# Side-chain swaps in a minibinder against a YggU-like protein

The target is a YggU-like protein from Sordariomycetes.

Target sequence: MSTQRALWFVASKASKKPSPQGTQGGTIYIHCHVKPGASKTREGVTSITDEAVEICVAAQAKEGEANKAVVKVLSEALNLPKSNLEITQGLKSRAKTIAVAAPGSWVGGSGGEEECLERVKANLNKATEA

Starting binder: PPLSAAERRRRIVETLNRMVAENPNVKTEAQLQRIFIKGMAQALPDDEPIIEEDLETLSALYALYLALLEAQ

In silico complex, binder last:
């Protein structure tokens, strides 16, 4: 019985010294289920479950447009540039995996992975309430 | 048919090793991270979701290459 997580963190093993510009934070993998064909006013993160982030996008006809919309929705929800995000699986599927290059400031200190995942969860939860 | 766990691991390791070999001038952790993100996108069929065991394989290999990078 295979269990998918909505969010997974892969640490980059930051240096012993904090570095505001030199240390990468790590990579977050987000599993999403994408529902196309929503109205433009309904685009966004609709819910977060233990297994997936549910996202609605307005794009219907072209897979490239749905992919752009997903990256845009997540970029805005996480307040990160689109260049930090990449779809790694599911380019032609509603079930997509997105890799996010987390800033070092998200991982800092001794609470690194947990703090980063809590920040991502908080941002995504806030986006569902908008 | 779905890929077995062993076949998934073999593909991930093979792809990431090849991606690193194709980028011999990697000097920073950020560059290594980007190579690994790109490699994972290529390692498995598009319709095979990444699962926890895949990320465990990725993490182990990443730690190895990061240690090699830091030893330079």
């Amino acid at each position: 019985m295979s269990t998918q997580r909505a969010l997974w963190f892969v640490a980059s093993k930051a240096s012993k010294k904090p570095s505001p510009q030199g240390t990468q934070g790590g990579t977050i993998y987000i599993h999403c289920h994408v529902k196309p064909g929503a109205s433009k006013t309904r685009e966004g993160v609709t819910s977060i479950t233990d297994e997936a982030v549910e996202i609605c996008v307005a794009a219907q006809a072209k897979e490239g447009e749905a992919n752009k919309a997903v990256v845009k929705v997540l970029s805005e929800a996480l307040n990160l540039p689109k260049s930090n995000l990449e779809i790694t699986q599911g380019l032609k599927s509603r079930a997509k995996t997105i890799a996010v290059a987390a800033p070092g400031s998200w991982v800092g200190g001794s609470g690194g992975e947990e703090e980063c995942l809590e920040r991502v969860k908080a941002n995504l939860n806030k986006a569902t309430e908008a | 048919p779905p890929l077995s766990a062993a076949e998934r691991r073999r593909r991930i390791v093979e792809t990431l090793n090849r991606m690193v070999a194709e980028n011999p001038n990697v000097k920073t952790e950020a560059q290594l991270q980007r190579i690994f993100i790109k490699g994972m996108a290529q390692a498995l069929p598009d319709d095979e979701p990444i699962i926890e065991e895949d990320l465990e394989t990725l993490s182990a290999l990443y730690a190895l290459y990061l240690a090699l990078l830091e030893a330079q």

All structures and binding effects here come from computer predictions, not measurements.

## Trial 1: alanine 41 to isoleucine, proline 49 to aspartate

This pair of binder swaps is predicted to be severely damaging compared with the parent, meaning the best design so far. Ala41, in helix 2, rests against target Thr88, while the loop residue Pro49 only grazes target Gln4. The variant has no reliable modelled pose. A branched isoleucine may crowd Thr88, but the swaps cannot be judged separately here.

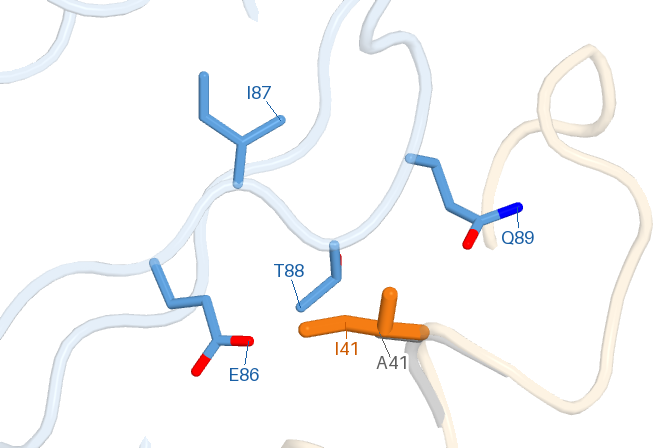
Alanine 41 to isoleucine, overlaid on the parent's pose near target Thr88 and Gln89, with the old side chain gray, the new one orange and target residues blue. Each close-up shows one of several predicted models, with close polar atoms joined by dashes; the text follows the consensus of the predictions, so the two can differ.

## Trial 2: aspartate 46 to tyrosine

The prediction for this swap is severe damage. In the parent, binder Asp46 reaches from its loop to hydrogen-bond with the backbone of target Gly90, Leu91 and Lys92. A compact carboxylate suits a run of backbone NH groups, and a bulky aromatic ring probably cannot stand in for it. No dependable pose emerges.

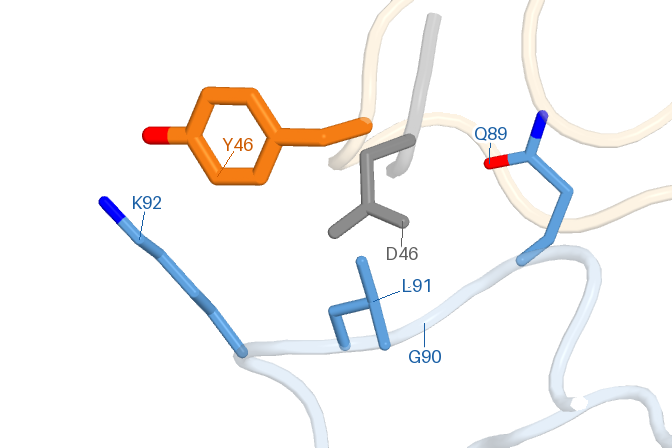
Aspartate 46 to tyrosine, with target Gly90, Leu91 and Lys92.

## Trial 3: isoleucine 37 to histidine, glutamate 52 to valine

Together these are predicted to be highly damaging. Binder Ile37, in helix 2, lies across target Thr27, Glu86 and Ala99, and Glu52, in helix 3, leans on target Trp8. Polar histidine may fit isoleucine's patch of strand surface poorly, but with both residues changed and no trustworthy pose, that is a guess.

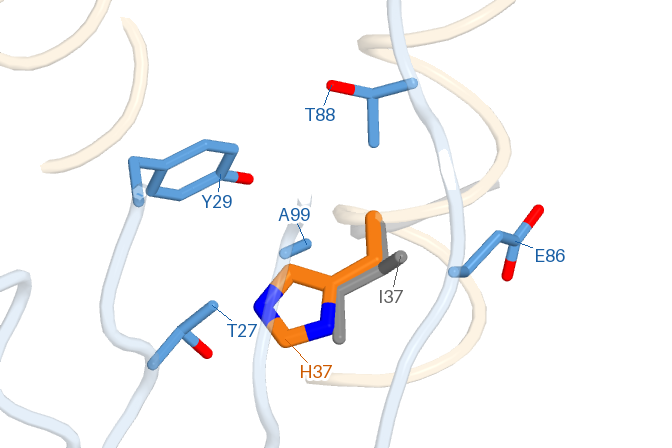
Isoleucine 37 to histidine, overlaid on the parent's pose beside target Thr27, Glu86 and Ala99.

## Trial 4: methionine 40 to valine, tyrosine 62 to asparagine

The combination is predicted to be tolerated, so the parent stays. Binder position 40, in helix 2, hardly reaches the target with either residue. In helix 3, Tyr62's packing against target Ser12 gives way to a hydrogen bond from Asn62 to the target's Ala11 backbone. Binder Ile50 picks up target Thr97, while binder Glu29 loses its bond to Ser12 and Leu58 leaves Val10. Gains and losses may roughly cancel.

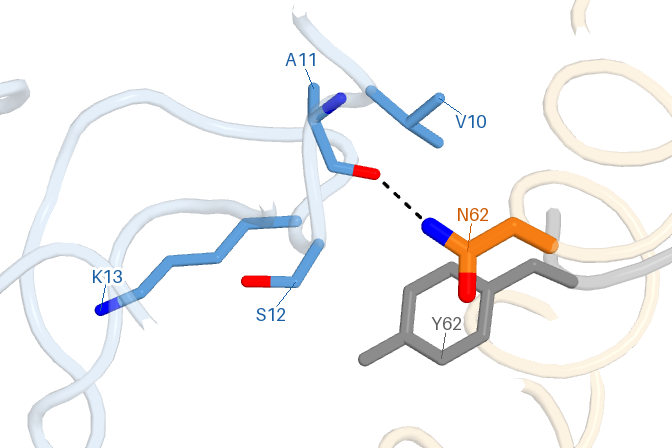
Tyrosine 62 to asparagine, with target Val10, Ala11 and Ser12.

## Trial 5: leucine 66 to methionine

Methionine is predicted to be tolerated, and the parent is unchanged. Binder Leu66, late in helix 3, touches target Lys13, whereas Met66 touches Ser12. One hydrophobic side chain seems to serve about as well as the other at this polar edge.

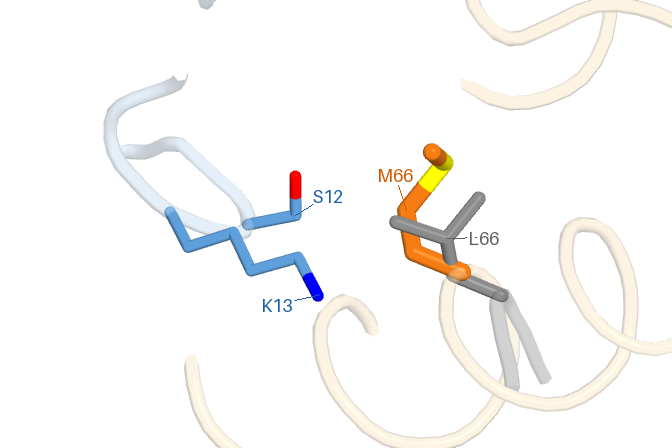
Leucine 66 to methionine, with target Ser12 and Lys13.

## Trial 6: alanine 41 to arginine

On its own, arginine 41 is predicted to be damaging. A long, charged side chain replaces the binder methyl group that meets target Thr88, and the pose becomes uncertain. Alongside trial 1, this suggests that helix 2 sits too close to the target strand for much more than alanine.

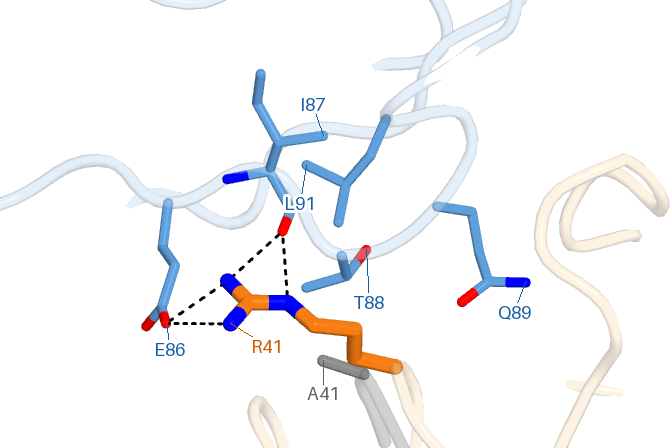
Alanine 41 to arginine, with target Glu86, Thr88 and Gln89.

## Trial 7: leucine 55 to proline

This substitution is predicted to be very damaging. Binder Leu55 nestles among target Trp8, Val10 and Tyr29, a natural home for a hydrophobic side chain. Proline has less reach and no backbone NH, so it probably both vacates the patch and distorts helix 3. The variant cannot be placed with confidence.

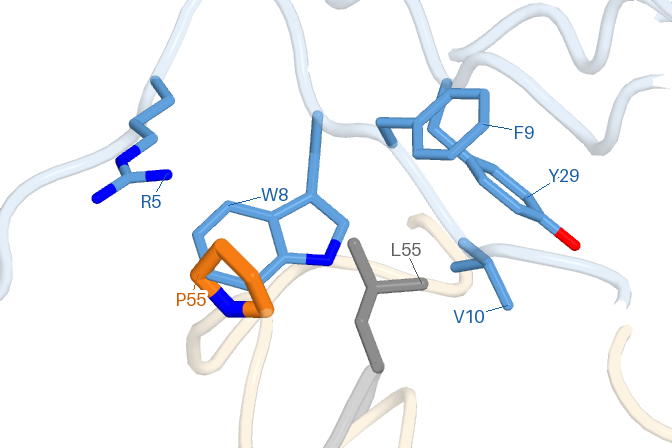
Leucine 55 to proline, overlaid on the parent's pose beside target Trp8, Val10 and Tyr29.

## Trial 8: glutamate 29 to arginine, alanine 30 to valine

Severe damage is predicted for these neighboring swaps in helix 2. In the parent, binder Glu29 hydrogen-bonds to target Ser12, and Ala30 just brushes target Gln24. Arginine puts a positive charge near target Lys13, and valine is less comfortable in a helix than alanine. Either could matter, and there is no reliable pose to consult.

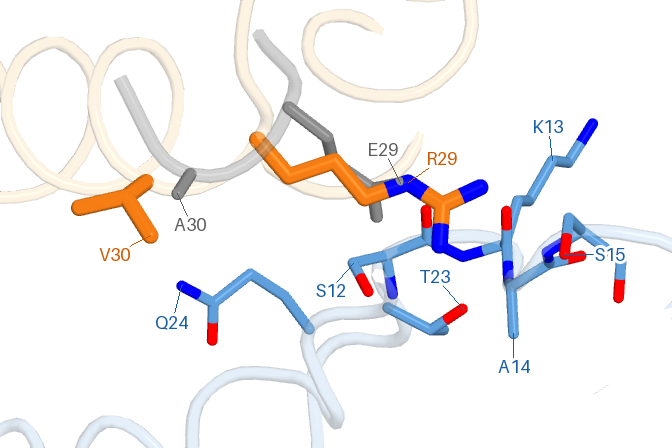
Glutamate 29 to arginine and alanine 30 to valine, overlaid on the parent's pose near target Ser12, Lys13 and Gln24.

## Trial 9: proline 49 to glutamate

Glutamate here is predicted to be tolerated and is not carried forward. Binder Glu49 forms a hydrogen bond to target Gln4, which proline scarcely reached. An exposed bond competes with water, which may explain the lack of gain. Since an acid is acceptable here, suspicion for trial 1 shifts toward Ile41.

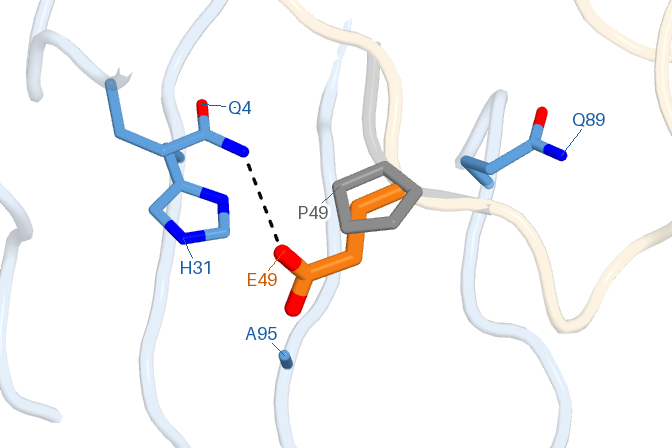
Proline 49 to glutamate, with target Gln4, Gln89 and Ala95.

## Trial 10: glutamate 29 to aspartate, alanine 41 to isoleucine

The two swaps are predicted to be strongly damaging, and leave no credible pose. Binder position 29 keeps its charge but shortens its reach toward target Ser12, while position 41 again adds bulk against target Thr88. Crowding at 41 is the likelier cause, as it would also account for trials 1 and 6.

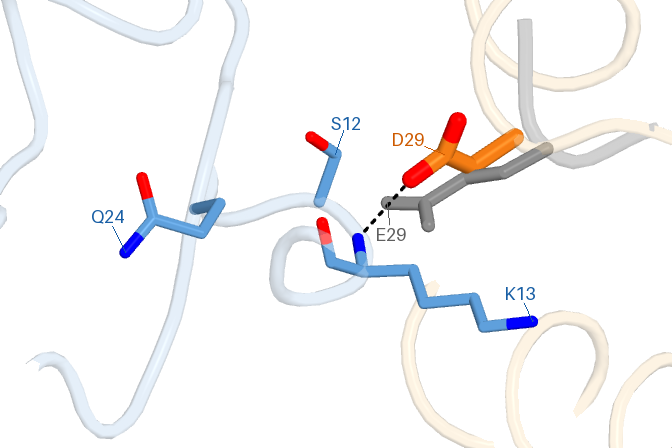
Glutamate 29 to aspartate, with target Ser12, Lys13 and Gln24.

## Trial 11: glutamate 48 to glutamine, leucine 55 to methionine

This pair is predicted to be advantageous and becomes the parent. Binder loop residue 48 bonds to target Gln89 through its backbone, so the bond survives the loss of charge. Met55 keeps target Trp8 and Tyr29 but releases Val10; its flexible chain may suit the aromatic rings.

Elsewhere, binder Glu29 moves its hydrogen bond from target Ser12 to the Lys13 backbone, Ile50 gains Thr97, and Gln33 loses its bonds to Gly26 and Thr27. These mixed changes do not show which swap helps.

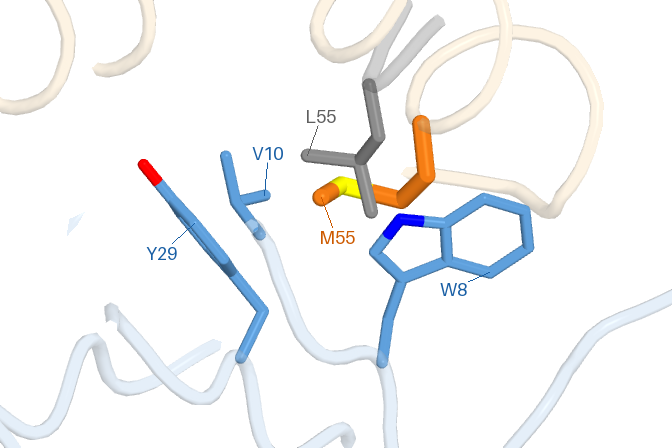
Leucine 55 to methionine, with target Trp8, Val10 and Tyr29.

## Trial 12: glutamate 52 to valine

Valine is predicted to be advantageous, and the parent now carries it. Binder Glu52 had a side-chain hydrogen bond to target Thr3 and a salt bridge to Arg5. Val52 gives these up, keeps the backbone pairing with Thr3 and the contact with Trp8, and adds packing against Gln4. Nonpolar contact may be worth more here than an exposed charge pair. This also points to His37 as the trouble in trial 3, although the parent differed.

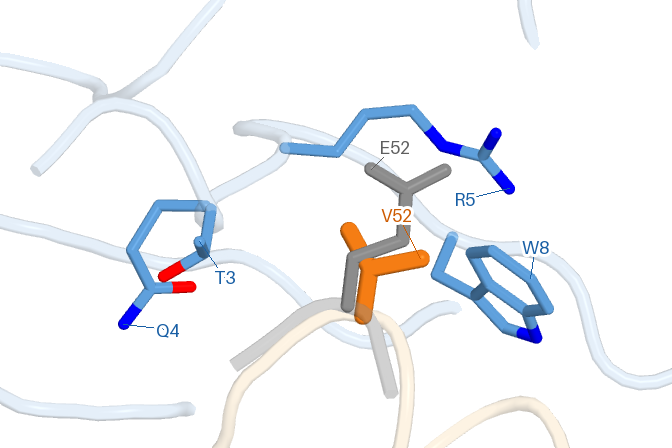
Glutamate 52 to valine, with target Thr3, Gln4, Arg5 and Trp8.

## Trial 13: proline 45 to tyrosine, proline 49 to histidine

Replacing both loop prolines is predicted to be severely damaging. Binder Pro45 makes a backbone hydrogen bond to target Gln89, while Pro49 only skims target Gln4, Gln89 and Ala95. The variant's pose is unreliable. Pro49 was replaceable in trial 9, so Pro45 may be what shapes the loop, though histidine could be a problem too.

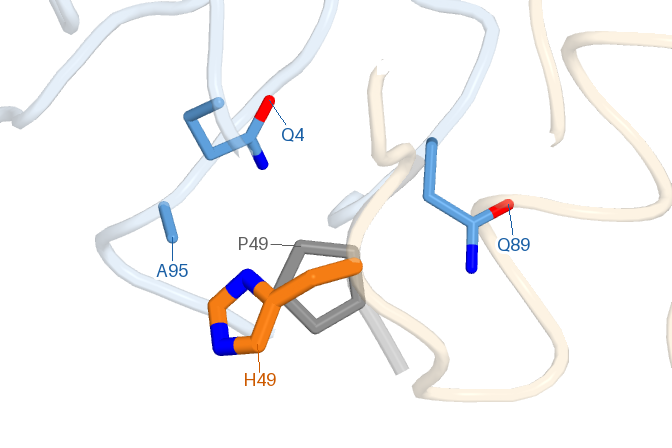
Proline 49 to histidine, overlaid on the parent's pose near target Gln4, Gln89 and Ala95.

## Trial 14: arginine 34 to histidine, aspartate 46 to asparagine

These swaps are predicted to be heavily damaging. Binder Arg34, in helix 2, forms a salt bridge with target Glu86, whereas His34 makes no lasting contact. Asn46 loses aspartate's bonds to the target backbone from Gly90 to Lys92. Asparagine is nearly the same size, which suggests that this loop needs the carboxylate itself, but either loss could drive the result.

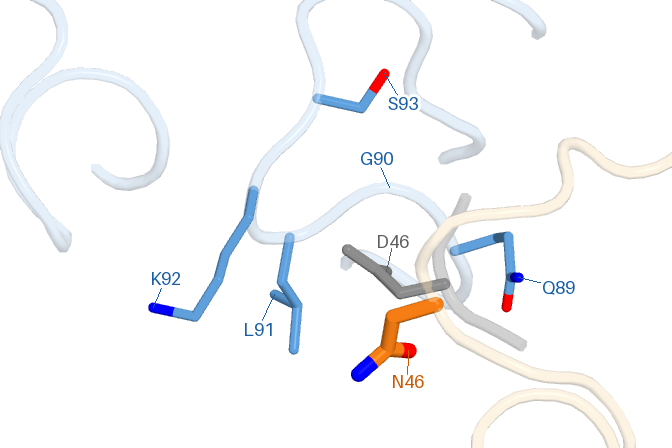
Aspartate 46 to asparagine, with target Gly90, Leu91 and Lys92.

## Trial 15: glutamate 29 to aspartate

By itself, aspartate 29 is predicted to be advantageous, and it joins the parent. It lies against target Ser12 as glutamate did. The differences appear elsewhere: binder Gln33 gains hydrogen bonds to target Thr27 and the Val10 backbone, and Val52 gains contact with Arg5. The shorter acid may let helix 2 settle closer, which further implicates Ile41 in trial 10.

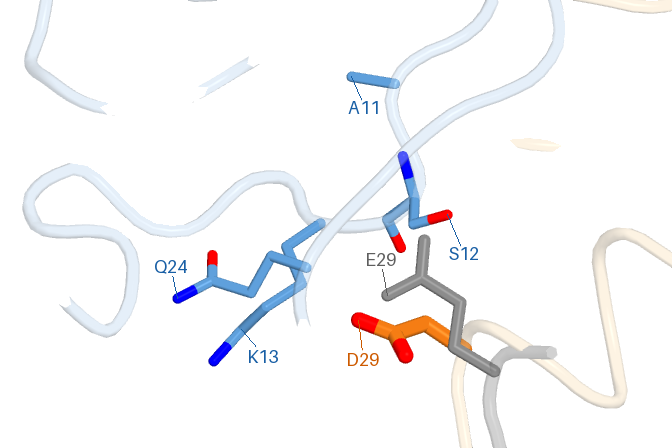
Glutamate 29 to aspartate, with target Ala11, Ser12 and Lys13.

## Trial 16: leucine 58 to histidine

A large, damaging effect is predicted. Binder His58, in helix 3, still touches target Val10 and Tyr29, as leucine did. Binder Gln33 loses its bond to the Val10 backbone, while Leu44 gains a backbone bond to target Gln89. The contacts explain little, but burying a polar ring against a hydrophobic patch is probably costly.

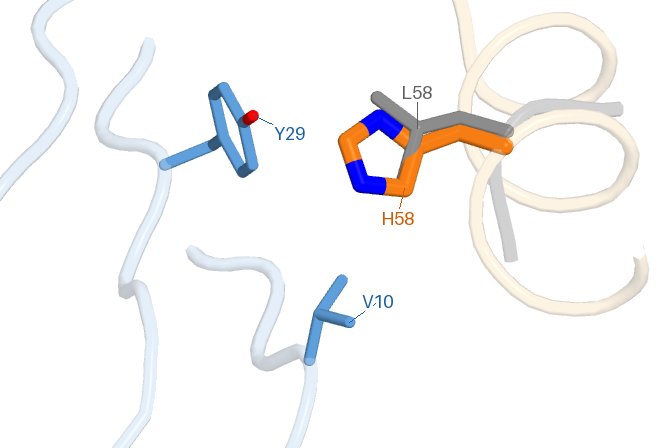
Leucine 58 to histidine, with target Val10 and Tyr29.

## Trial 17: isoleucine 51 to threonine

The swap is predicted to be tolerated, leaving the parent in place. Binder Ile51, in the loop, rests on target Ser2, while Thr51 only brushes Thr3 and Gln4. Binder Asp46 gains a backbone bond to target Gly90, and Gln33 loses its bond to Val10. Side-chain packing on the tip of the target's tail seems to count for little.

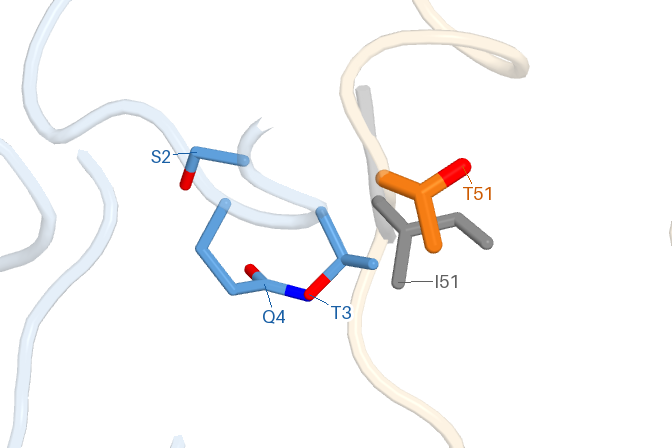
Isoleucine 51 to threonine, with target Ser2, Thr3 and Gln4.

## Trial 18: leucine 64 to lysine, leucine 66 to alanine

These helix 3 swaps are predicted to be advantageous and are kept. Binder position 64 makes no persistent target contact with either residue. Leu66 touched target Ser12, Lys13 and Ala14, while Ala66 touches only Lys13, so the contacts do not account for the gain. Lysine may suit an outward-facing site, or alanine may ease crowding, but neither is tested alone.

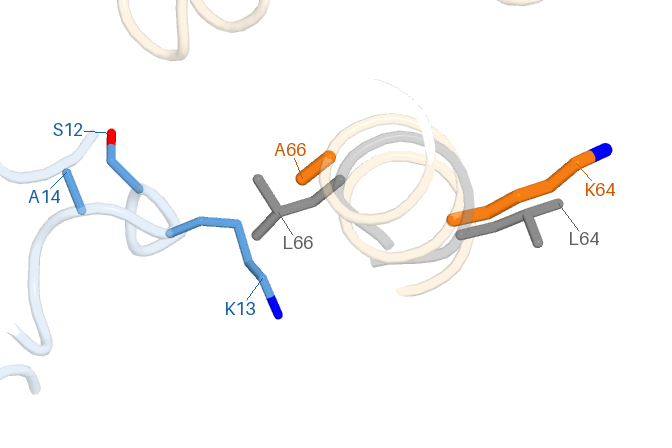
Leucine 64 to lysine and leucine 66 to alanine, with target Ser12, Lys13 and Ala14.

## The resulting design

The best design overall comes from trial 18 and differs from the start by Asp29, Gln48, Val52, Met55, Lys64 and Ala66. It has a confidently modelled interface and is predicted to bind far better than the starting binder.

Final sequence: PPLSAAERRRRIVETLNRMVAENPNVKTDAQLQRIFIKGMAQALPDDQPIIVEDMETLSALYAKYAALLEAQ

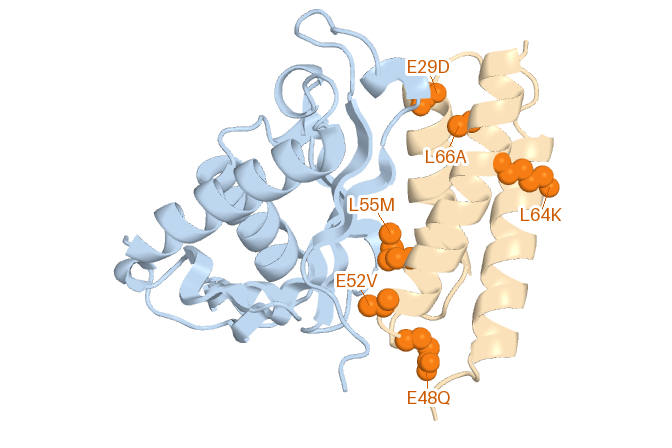
The final complex, with the target pale blue, the binder pale orange and side chains that differ from the start as orange spheres.

## What this target wants from a binder

Along binder helix 2, the predictions favor a short acid at 29 beside target Ser12 and Lys13, hydrophobic Ile37 over Thr27 and Ala99, and a small Ala41 against Thr88. Binder Gln33 supplies hydrogen bonds, and Arg34 pairs with target Glu86, though neither was changed alone.

In the binder's loop, they favor keeping the Asp46 carboxylate against the target backbone from Gly90 to Lys92, and probably Pro45, whose backbone bonds to Gln89. On helix 3, nonpolar Val52, Met55 and Leu58 suit the surface formed by target Trp8, Val10 and Tyr29. Binder positions 49, 51, 62 and 66 look more forgiving.

The predictions argue against bulk at 41, losing the acid at 46, proline at 55 and histidine at 58. With less certainty, because they came in paired swaps, they also disfavor histidine at 37 and arginine at 29.